The target is a tail assembly chaperone from Caudoviricetes, possibly just one domain of it.

Target sequence: MKITKVSALSGKTNEMDLDITEDRLLAWQNAADDDPNRFVQHAFPDLTDDEREFLITGVTQEEWDATFPPEEEDMDEADWVGR

Starting antibody Fv, with each chain numbered sequentially: VH: EVQLVQSGAEVKKPGASVKVSCKASGYPISLRAMYWVRQAPGQGLEWIGEISPLQDLKNFNEKFKSRATLTVDTSTSTAYLELSSLRSEDTAVYYCARLAFNFYWGQGTLVTVSS VL: DIQMTQSPSSLSASVGDRVTITCKASQNIYNTLAWFQQKPGKAPKGLIRSVSTLDSGVPSRFSGSGSGTDFTLTISSLQPEDFATYYCQQSYGLYMTFGQGTKVEIK

Backbone model:
């Protein structure tokens, strides 16, 4: 389903298409403080770390790269030293 | 630029504790989960645990749960791993890491436990 | 605990060879798989997130594939700087585990 969330980093509304059901999303959002399902890792064990991060922060890969540009690595340098 | 810079090497006796620091720069440390991994000499990588400030979560490999403490000090942008009741098999390089959107690893902290 | 088994444990190859390393999970881990490179005396370096997404700055000769339980890292044309140990890692659910590593030696 498409999920929209306000980014904790930029305040802009971001969107991601996640392979989750509305029922799973609501169960996570409504989990009690003593319910392990309140943790994104427990509620969505099948989502990647990037997808879980979006559910928590509203940040996307594109926004992350724009805000915190990767180290400038020459393609030749990356080939030779692995950085 | 995002960087994780760890504290220096430590030598400890069995039964002592060690506290390894990991200073994050280039991003808000509270924004993202921090992972801790170790590598004994000549061995593979072993996950210790994670701390996620936004979820108020500390999650551990069961092997370490009784001995490991994870904290984050947002005022200094520093994460800490404390490991107590050290034994010689705890001799390893300890790493902090950020594992979402890009991979960033600290340079590692050698902890040597010897009598 | 989810066991991650890499094959082979080590290999020797020539510059320019196509190298394939496999990683097998003891249960379905969906797409929660990453690949890391580690050179002696260095911290691990991220290669691939989410099965097939290259990490920033990683050369395009690296690729990942697979799903479910069977995953592959491929180096299309091995370079001298690719001499390293490679690890797969799963992040399904609450616990993270690594494969035992594959050492790649350049002939």
């Amino acid at each position: 389903m498409k999920i929209t969330k306000v980014s904790a980093l930029s305040g802009k509304t971001n969107e991601m298409d996640l392979d989750i059901t509305e029922d799973r999303l609501l169960a996570w959002q409504n989990a009690a403080d003593d319910d392990p399902n309140r943790f994104v890792q427990h509620a969505f064990p099948d989502l990647t770390d990037d997808e879980r991060e979006f559910l928590i922060t509203g940040v996307t890969q594109e926004e992350w790269d724009a805000t915190f540009p990767p180290e400038e690595e020459d393609m030749d340098e990356a080939d030779w030293v692995g950085r | 630029e995002v960087q994780l810079v760890q504290s220096g090497a430590e030598v400890k006796k069995p039964g002592a504790s060690v506290k390894v620091s990991c200073k994050a720069s280039g991003y808000p440390i509270s924004l993202r989960a921090m992972y801790w991994v170790r590598q004994a000499p000549g061995q593979g990588l072993e996950w210790i645990g994670e701390i996620s400030p936004l979820q108020d979560l500390k999650n551990f490999n069961e092997k370490f749960k009784s001995r490991a403490t994870l904290t984050v000090d947002t005022s200094t942008s520093t994460a800490y791993l404390e490991l107590s009741s050290l034994r010689s098999e705890d001799t390893a390089v300890y790493y902090c890491a950020r594992l979402a959107f890009n991979f960033y690893w600290g340079q590692g902290t050698l902890v040597t436990v010897s009598s | 605990d989810i066991q991650m088994t890499q094959s082979p444990s080590s290999l020797s190859a020539s510059v320019g060879d196509r190298v394939t390393i496999t990683c097998k999970a003891s249960q379905n881990i969906y797409n929660t798989l990453a690949w890391f490179q580690q050179k002696p005396g260095k911290a691990p370096k991220g290669l691939i997130r989410s099965v097939s997404t290259l990490d920033s700055g990683v050369p395009s000769r690296f690729s990942g594939s697979g799903s479910g339980t069977d995953f592959t890292l491929t180096i299309s044309s091995l370079q001298p700087e690719d001499f390293a140990t490679y690890y797969c890692q799963q992040s399904y659910g609450l616990y993270m585990t690594f494969g035992q590593g594959t050492k790649v030696e350049i002939k």

Every structure and binding effect described here is computed, not measured.

Trial 1 swaps heavy lysine 58 to arginine and light tyrosine 30 to asparagine. The CDR-H2 lysine has no lasting target contact, while the CDR-L1 tyrosine rests on the target's Asp46. (Residues not marked heavy or light are the target's.) These swaps should make binding weaker than in the starting design, which remains the reference. Light Asn30 hydrogen-bonds to the Pro45 backbone and heavy Arg58 grazes Phe39. The pose moves, and heavy Gln55 loses its hydrogen bonds to Val40 and Gln41, a possible cause.

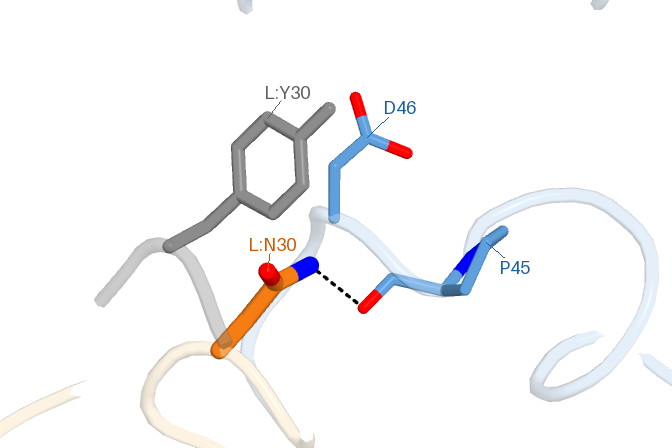
Light tyrosine 30 to asparagine beside Pro45 and Asp46, with the old side chain gray, the new one orange and target residues blue. Here and below, any dashes link polar atoms that lie close in one sampled model; the description keeps to bonds found in a majority of the models.

Trial 2 swaps heavy tyrosine 35 to arginine and heavy leucine 99 to histidine, both at sites that only brush Asp49. Binding-wise, the variant is predicted to be about unchanged, and the reference stays. Heavy His99 packs against Asp49, but heavy Arg35 finds no regular partner. Gains and losses in the shifted pose may cancel.

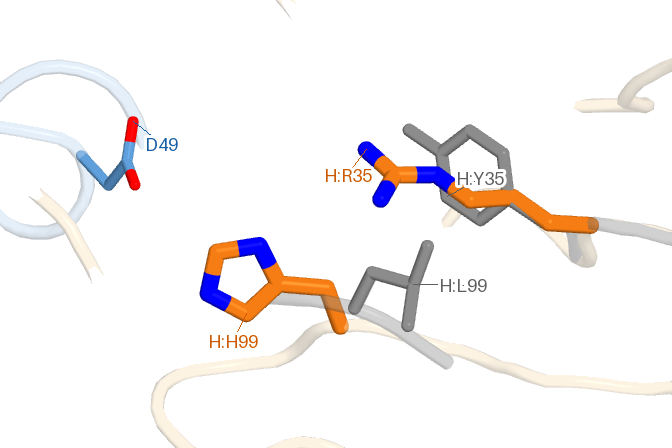
Heavy leucine 99 to histidine and tyrosine 35 to arginine near Asp49, with the old binder overlaid on the new pose.

Trial 3 swaps light serine 56 to arginine and light serine 91 to tyrosine. The former lies against Pro70, and the latter hydrogen-bonds to Asp49 and, through its backbone, Arg52. The modelled interface is plausibly as stable as before, so neither swap is kept. Light Arg56 adds a salt bridge to Asp65 and a hydrogen bond to the Phe68 backbone, while light Tyr91 bonds to Asp49 and Gln41. Heavy Tyr27 and Arg32 slip off Trp64, perhaps offsetting these gains.

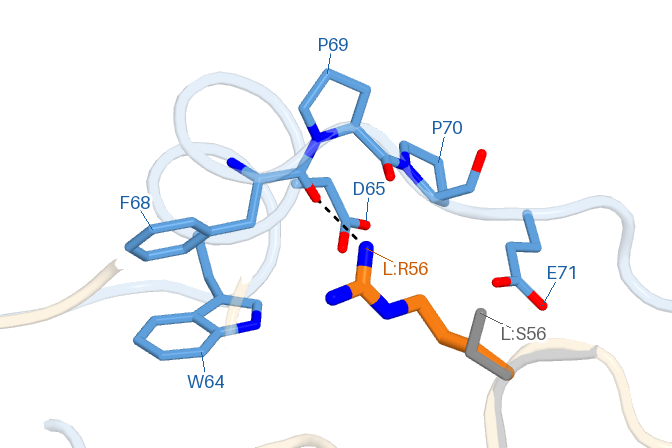
Light serine 56 to arginine near Asp65, Phe68 and Pro70, with the old binder overlaid on the new pose.

Trial 4 swaps heavy serine 30 to arginine and heavy phenylalanine 101 to proline. The CDR-H1 serine holds no contact, whereas the CDR-H3 phenylalanine nestles among Asp50, Glu53, Val59, Thr60, Gln61 and Trp64. Predicted binding after these swaps is improved, tentatively, and this becomes the reference. Heavy Arg30 hydrogen-bonds to the Ala8 backbone, and heavy Pro101 retains only Trp64. The binder resettles, with heavy Leu31 on Leu9 and Trp64 and heavy Leu54 on Thr57. The smaller, rigid proline may permit a better overall fit, though the swaps cannot be credited separately.

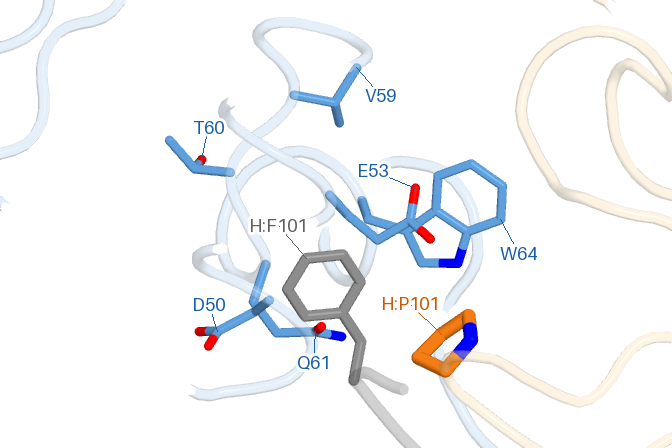
Heavy phenylalanine 101 to proline among Asp50, Glu53, Gln61 and Trp64.

Trial 5 swaps light tyrosine 30 to leucine and light serine 91 to glycine. The tyrosine now sits on Pro45, and the serine skims Gln41. Computed binding places the variant far below the reference. Light Leu30 packs against Pro45 and Asp46 and light Gly91 still skims Gln41, but light Asn31 loses its hydrogen bond to Arg52 and light Tyr92 leaves His42. Glycine may loosen CDR-L3.

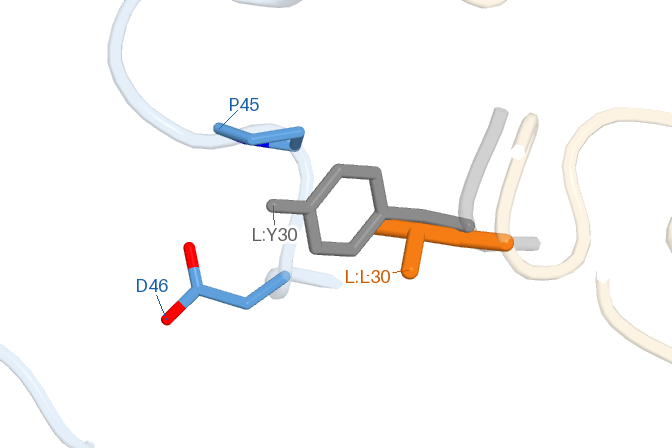
Light tyrosine 30 to leucine beside Pro45 and Asp46.

Trial 6 makes a single swap in CDR-H2, heavy serine 52 to asparagine, at a site with no lasting target contact. The predicted outcome is an improvement, giving a new reference. The asparagine just reaches Ile56. So faint a contact hardly explains the gain, though the amide might help steady the loop.

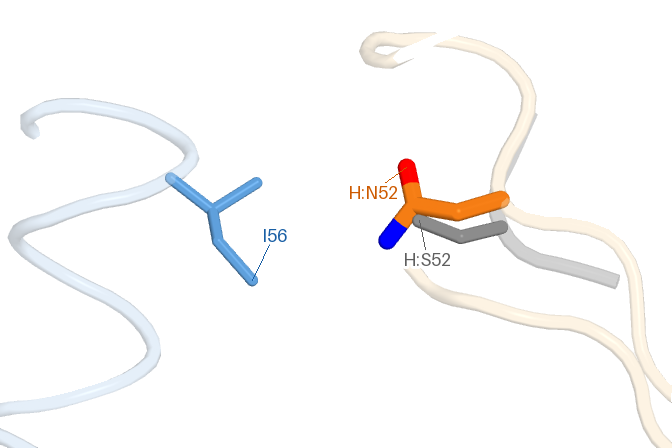
Heavy serine 52 to asparagine near Ile56.

Trial 7 swaps heavy leucine 57 to lysine and light asparagine 31 to leucine. The CDR-H2 leucine lies against Asp33, Arg38 and Phe39, and the CDR-L1 asparagine hydrogen-bonds to Arg52. These swaps should make binding much weaker, so both are dropped. Heavy Lys57 trades the packing for a hydrogen bond to the Arg38 backbone, and light Leu31 cannot replace the amide's bond. Either loss could be responsible.

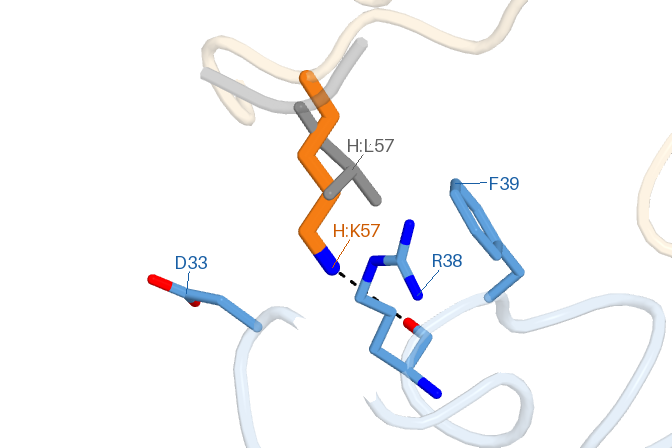
Heavy leucine 57 to lysine beside Asp33, Arg38 and Phe39.

Trial 8 swaps heavy alanine 100 to lysine and light glycine 93 to threonine, residues that graze Glu53 and Gln41 respectively. Binding-wise, the variant is predicted to be essentially unchanged, and the reference holds. Heavy Lys100 forms a salt bridge with Asp49 but also approaches Arg52, so repulsion may offset attraction. Light Thr93 adds no firm contact.

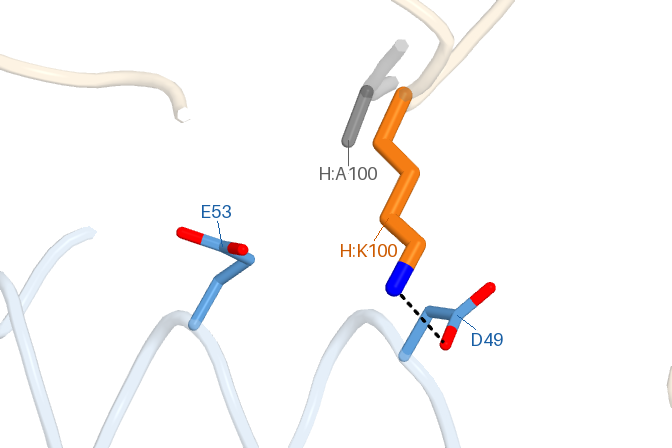
Heavy alanine 100 to lysine near Asp49 and Glu53.

Trial 9 swaps heavy glycine 26 to tyrosine, heavy proline 101 to lysine and light asparagine 31 to leucine. The old residues respectively brush Phe68, rest on Trp64 and hydrogen-bond to Arg52. The modelled interface is plausibly far less stable, and the swaps are discarded. No reliable bound arrangement emerges, so contacts cannot explain the result. Replacing both a glycine and a proline might disturb loop shape.

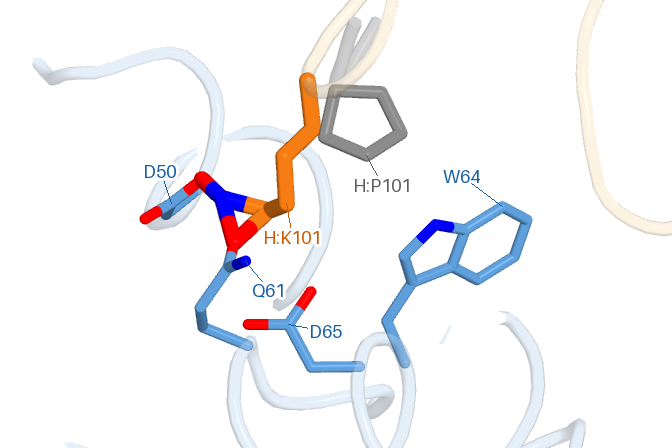
Heavy proline 101 to lysine near Asp50, Gln61, Trp64 and Asp65.

Trial 10 swaps heavy proline 101 to phenylalanine and light tyrosine 30 to aspartate, replacing residues that lie on Trp64 and Pro45. Predicted binding is sharply reduced, tentatively, and the reference stands. The phenylalanine regains much of its original packing, but the pose moves, pulling heavy Leu54 off Ile56 and heavy Leu57 off Asp33. Light Asp30 only skims Pro45 and Asp46, where like charges may repel.

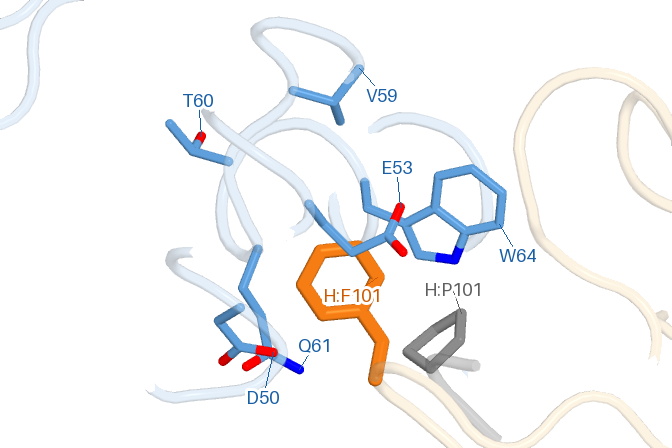
Heavy proline 101 to phenylalanine among Asp50, Glu53, Gln61 and Trp64.

Trial 11 swaps heavy arginine 30 to serine, heavy proline 101 to phenylalanine and light asparagine 31 to lysine. In the reference these graze Ala8, rest on Trp64 and bond to Arg52, respectively. Computed binding places the variant below the reference. Heavy Ser30 holds nothing, and light Lys31 only brushes Thr48. Heavy Phe101 again packs widely, while heavy Leu31 leaves Ala8 and Leu9 and heavy Leu54 leaves Thr57. The ring's local fit may come at the other loops' expense.

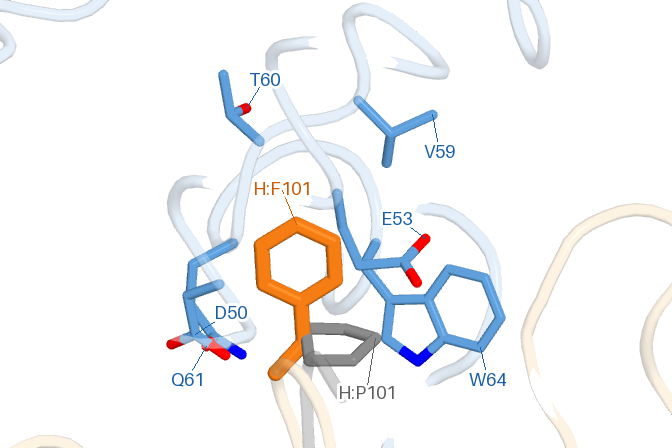
Heavy proline 101 to phenylalanine near Asp50, Glu53 and Trp64, with the old binder overlaid on the new pose.

Trial 12 swaps heavy alanine 100 to asparagine, light tyrosine 30 to asparagine and light tyrosine 92 to glycine. The alanine grazes Glu53, both tyrosines touch Pro45, and light Tyr92 also meets His42. The predicted outcome is an improvement, and all three swaps enter the reference. Heavy Asn100 packs against Glu53 and hydrogen-bonds to it, a natural pairing of amide and carboxylate. The new light residues make only glancing contact, but light Leu94 gains a backbone hydrogen bond to Gln41, perhaps because removing the rings lets CDR-L3 settle. Light Asn30 also appeared in trial 1, so it is no clear benefit alone.

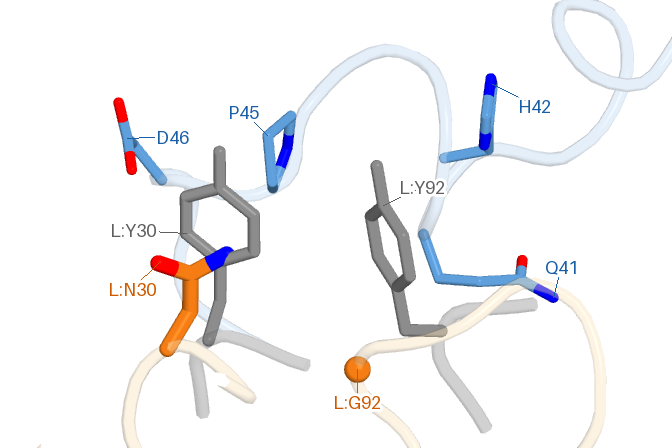
Light tyrosine 92 to glycine and tyrosine 30 to asparagine near Gln41, His42, Pro45 and Asp46.

Trial 13 swaps heavy leucine 57 to arginine, heavy asparagine 100 to histidine and light leucine 94 to histidine. The heavy leucine covers Asp33, Arg38 and Phe39, the asparagine holds Glu53, and the light leucine meets Pro36, Phe39 and Gln41. These swaps should make binding much weaker, and none is kept. Heavy Arg57 contacts only Arg38, light His94 only Pro36, and heavy His100 turns to Asp49. Losing both leucines from Phe39, along with the Glu53 bond, likely matters.

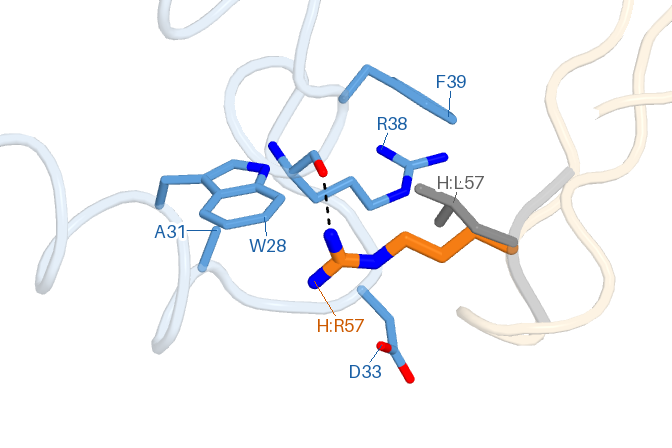
Heavy leucine 57 to arginine beside Asp33, Arg38 and Phe39.

Trial 14 swaps heavy arginine 32 to valine and heavy proline 101 to valine. Both touch Trp64, and the arginine forms a salt bridge with Glu53. Binding-wise, the variant is predicted to be impaired, leaving the reference in place. Both valines reach Trp64 and heavy Val101 also meets Glu53, but nonpolar packing probably cannot replace the charge pairing.

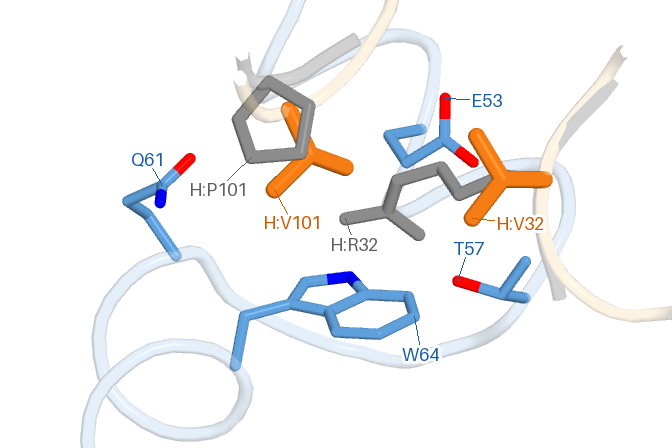
Heavy arginine 32 to valine and proline 101 to valine near Glu53 and Trp64.

Trial 15 swaps heavy leucine 54, which lies on Ile56 and Thr57, to phenylalanine. The modelled interface is plausibly as stable as before, so the leucine stays. The ring keeps both contacts and extends to Ala8, suggesting that this site tolerates extra hydrophobic bulk without rewarding it.

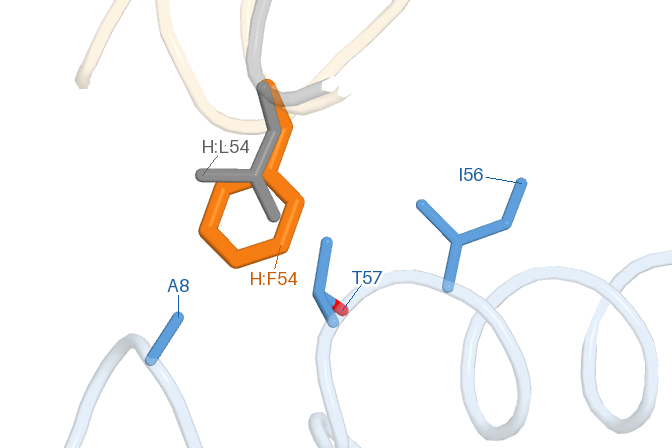
Heavy leucine 54 to phenylalanine beside Ala8, Ile56 and Thr57.

Trial 16 swaps heavy leucine 57 to serine, light serine 56 to threonine and light glycine 93 to alanine. The leucine covers Asp33, Arg38 and Phe39, the serine has no regular partner, and the glycine skims Gln41. Predicted binding is greatly reduced, tentatively, and the reference is retained. All three new residues make only faint contact, and light Leu94 loses its bond to Gln41. Serine is probably too small and polar to cover Phe39.

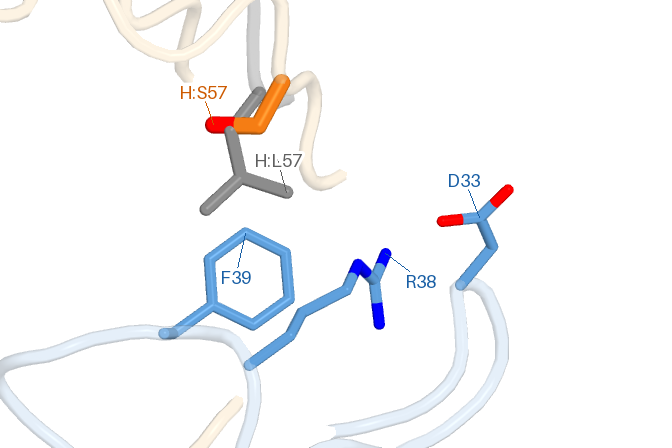
Heavy leucine 57 to serine beside Asp33, Arg38 and Phe39.

Trial 17 swaps heavy glycine 26 to leucine and heavy tyrosine 104 to proline, residues that just reach Phe68 and Glu71 respectively. Computed binding places the variant far below the reference. Neither new residue holds the target, and in the shifted pose heavy Arg30 loses Ala8 while heavy Leu31 leaves Leu9 and Trp64. Altered backbone preferences may displace CDR-H1.

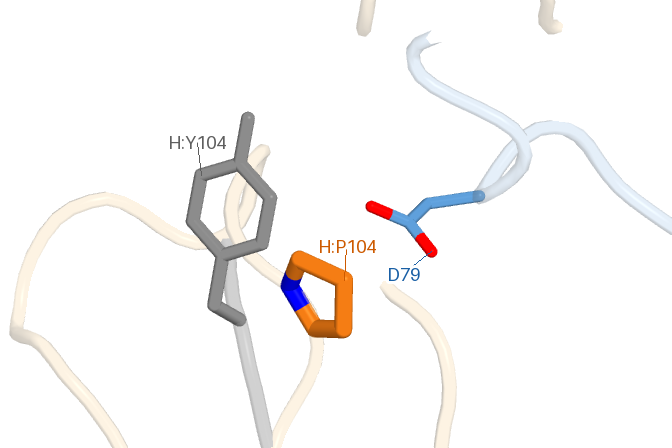
Heavy tyrosine 104 to proline near Asp79, with the old binder overlaid on the new pose.

The best design comes from trial 12, with a confidently modelled interface and predicted binding far better than the start. It carries heavy Arg30, Asn52, Asn100 and Pro101, and light Asn30 and Gly92.

Final sequence: VH: EVQLVQSGAEVKKPGASVKVSCKASGYPIRLRAMYWVRQAPGQGLEWIGEINPLQDLKNFNEKFKSRATLTVDTSTSTAYLELSSLRSEDTAVYYCARLNPNFYWGQGTLVTVSS VL: DIQMTQSPSSLSASVGDRVTITCKASQNINNTLAWFQQKPGKAPKGLIRSVSTLDSGVPSRFSGSGSGTDFTLTISSLQPEDFATYYCQQSGGLYMTFGQGTKVEIK

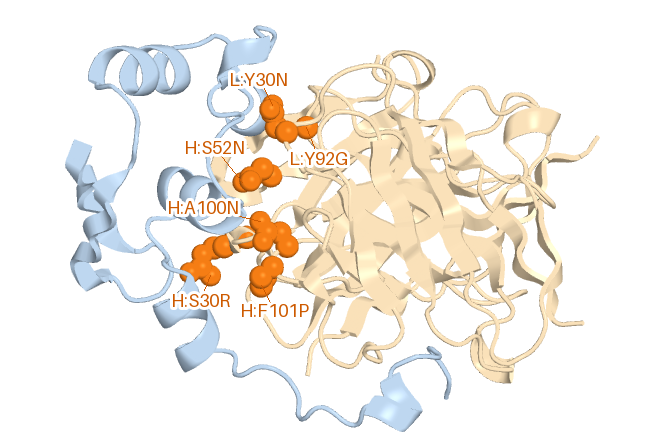
The final complex, with the target pale blue, the binder pale orange and side chains that differ from the start as orange spheres.

The predictions favor an interface carried mainly by the heavy chain. Trp64 takes packing from heavy Tyr27, Leu31, Arg32 and the compact Pro101, while Glu53 pairs with a positive charge at heavy 32 and an amide at heavy 100. Heavy Arg30 and Leu31 hold the Ala8 and Leu9 loop. Ile56 and Thr57 suit leucine or phenylalanine at heavy 54, with asparagine favored at heavy 52. Phe39 suits leucines at heavy 57 and light 94, and glycine at light 92 accompanies the backbone bond to Gln41.

The predictions argue against polar or charged residues at heavy 57, phenylalanine at heavy 101, and replacing heavy Gly26 or light Asn31, although each was tried only alongside other swaps. New salt bridges to Asp49 or Asp65 bring no net predicted gain in the variants tried.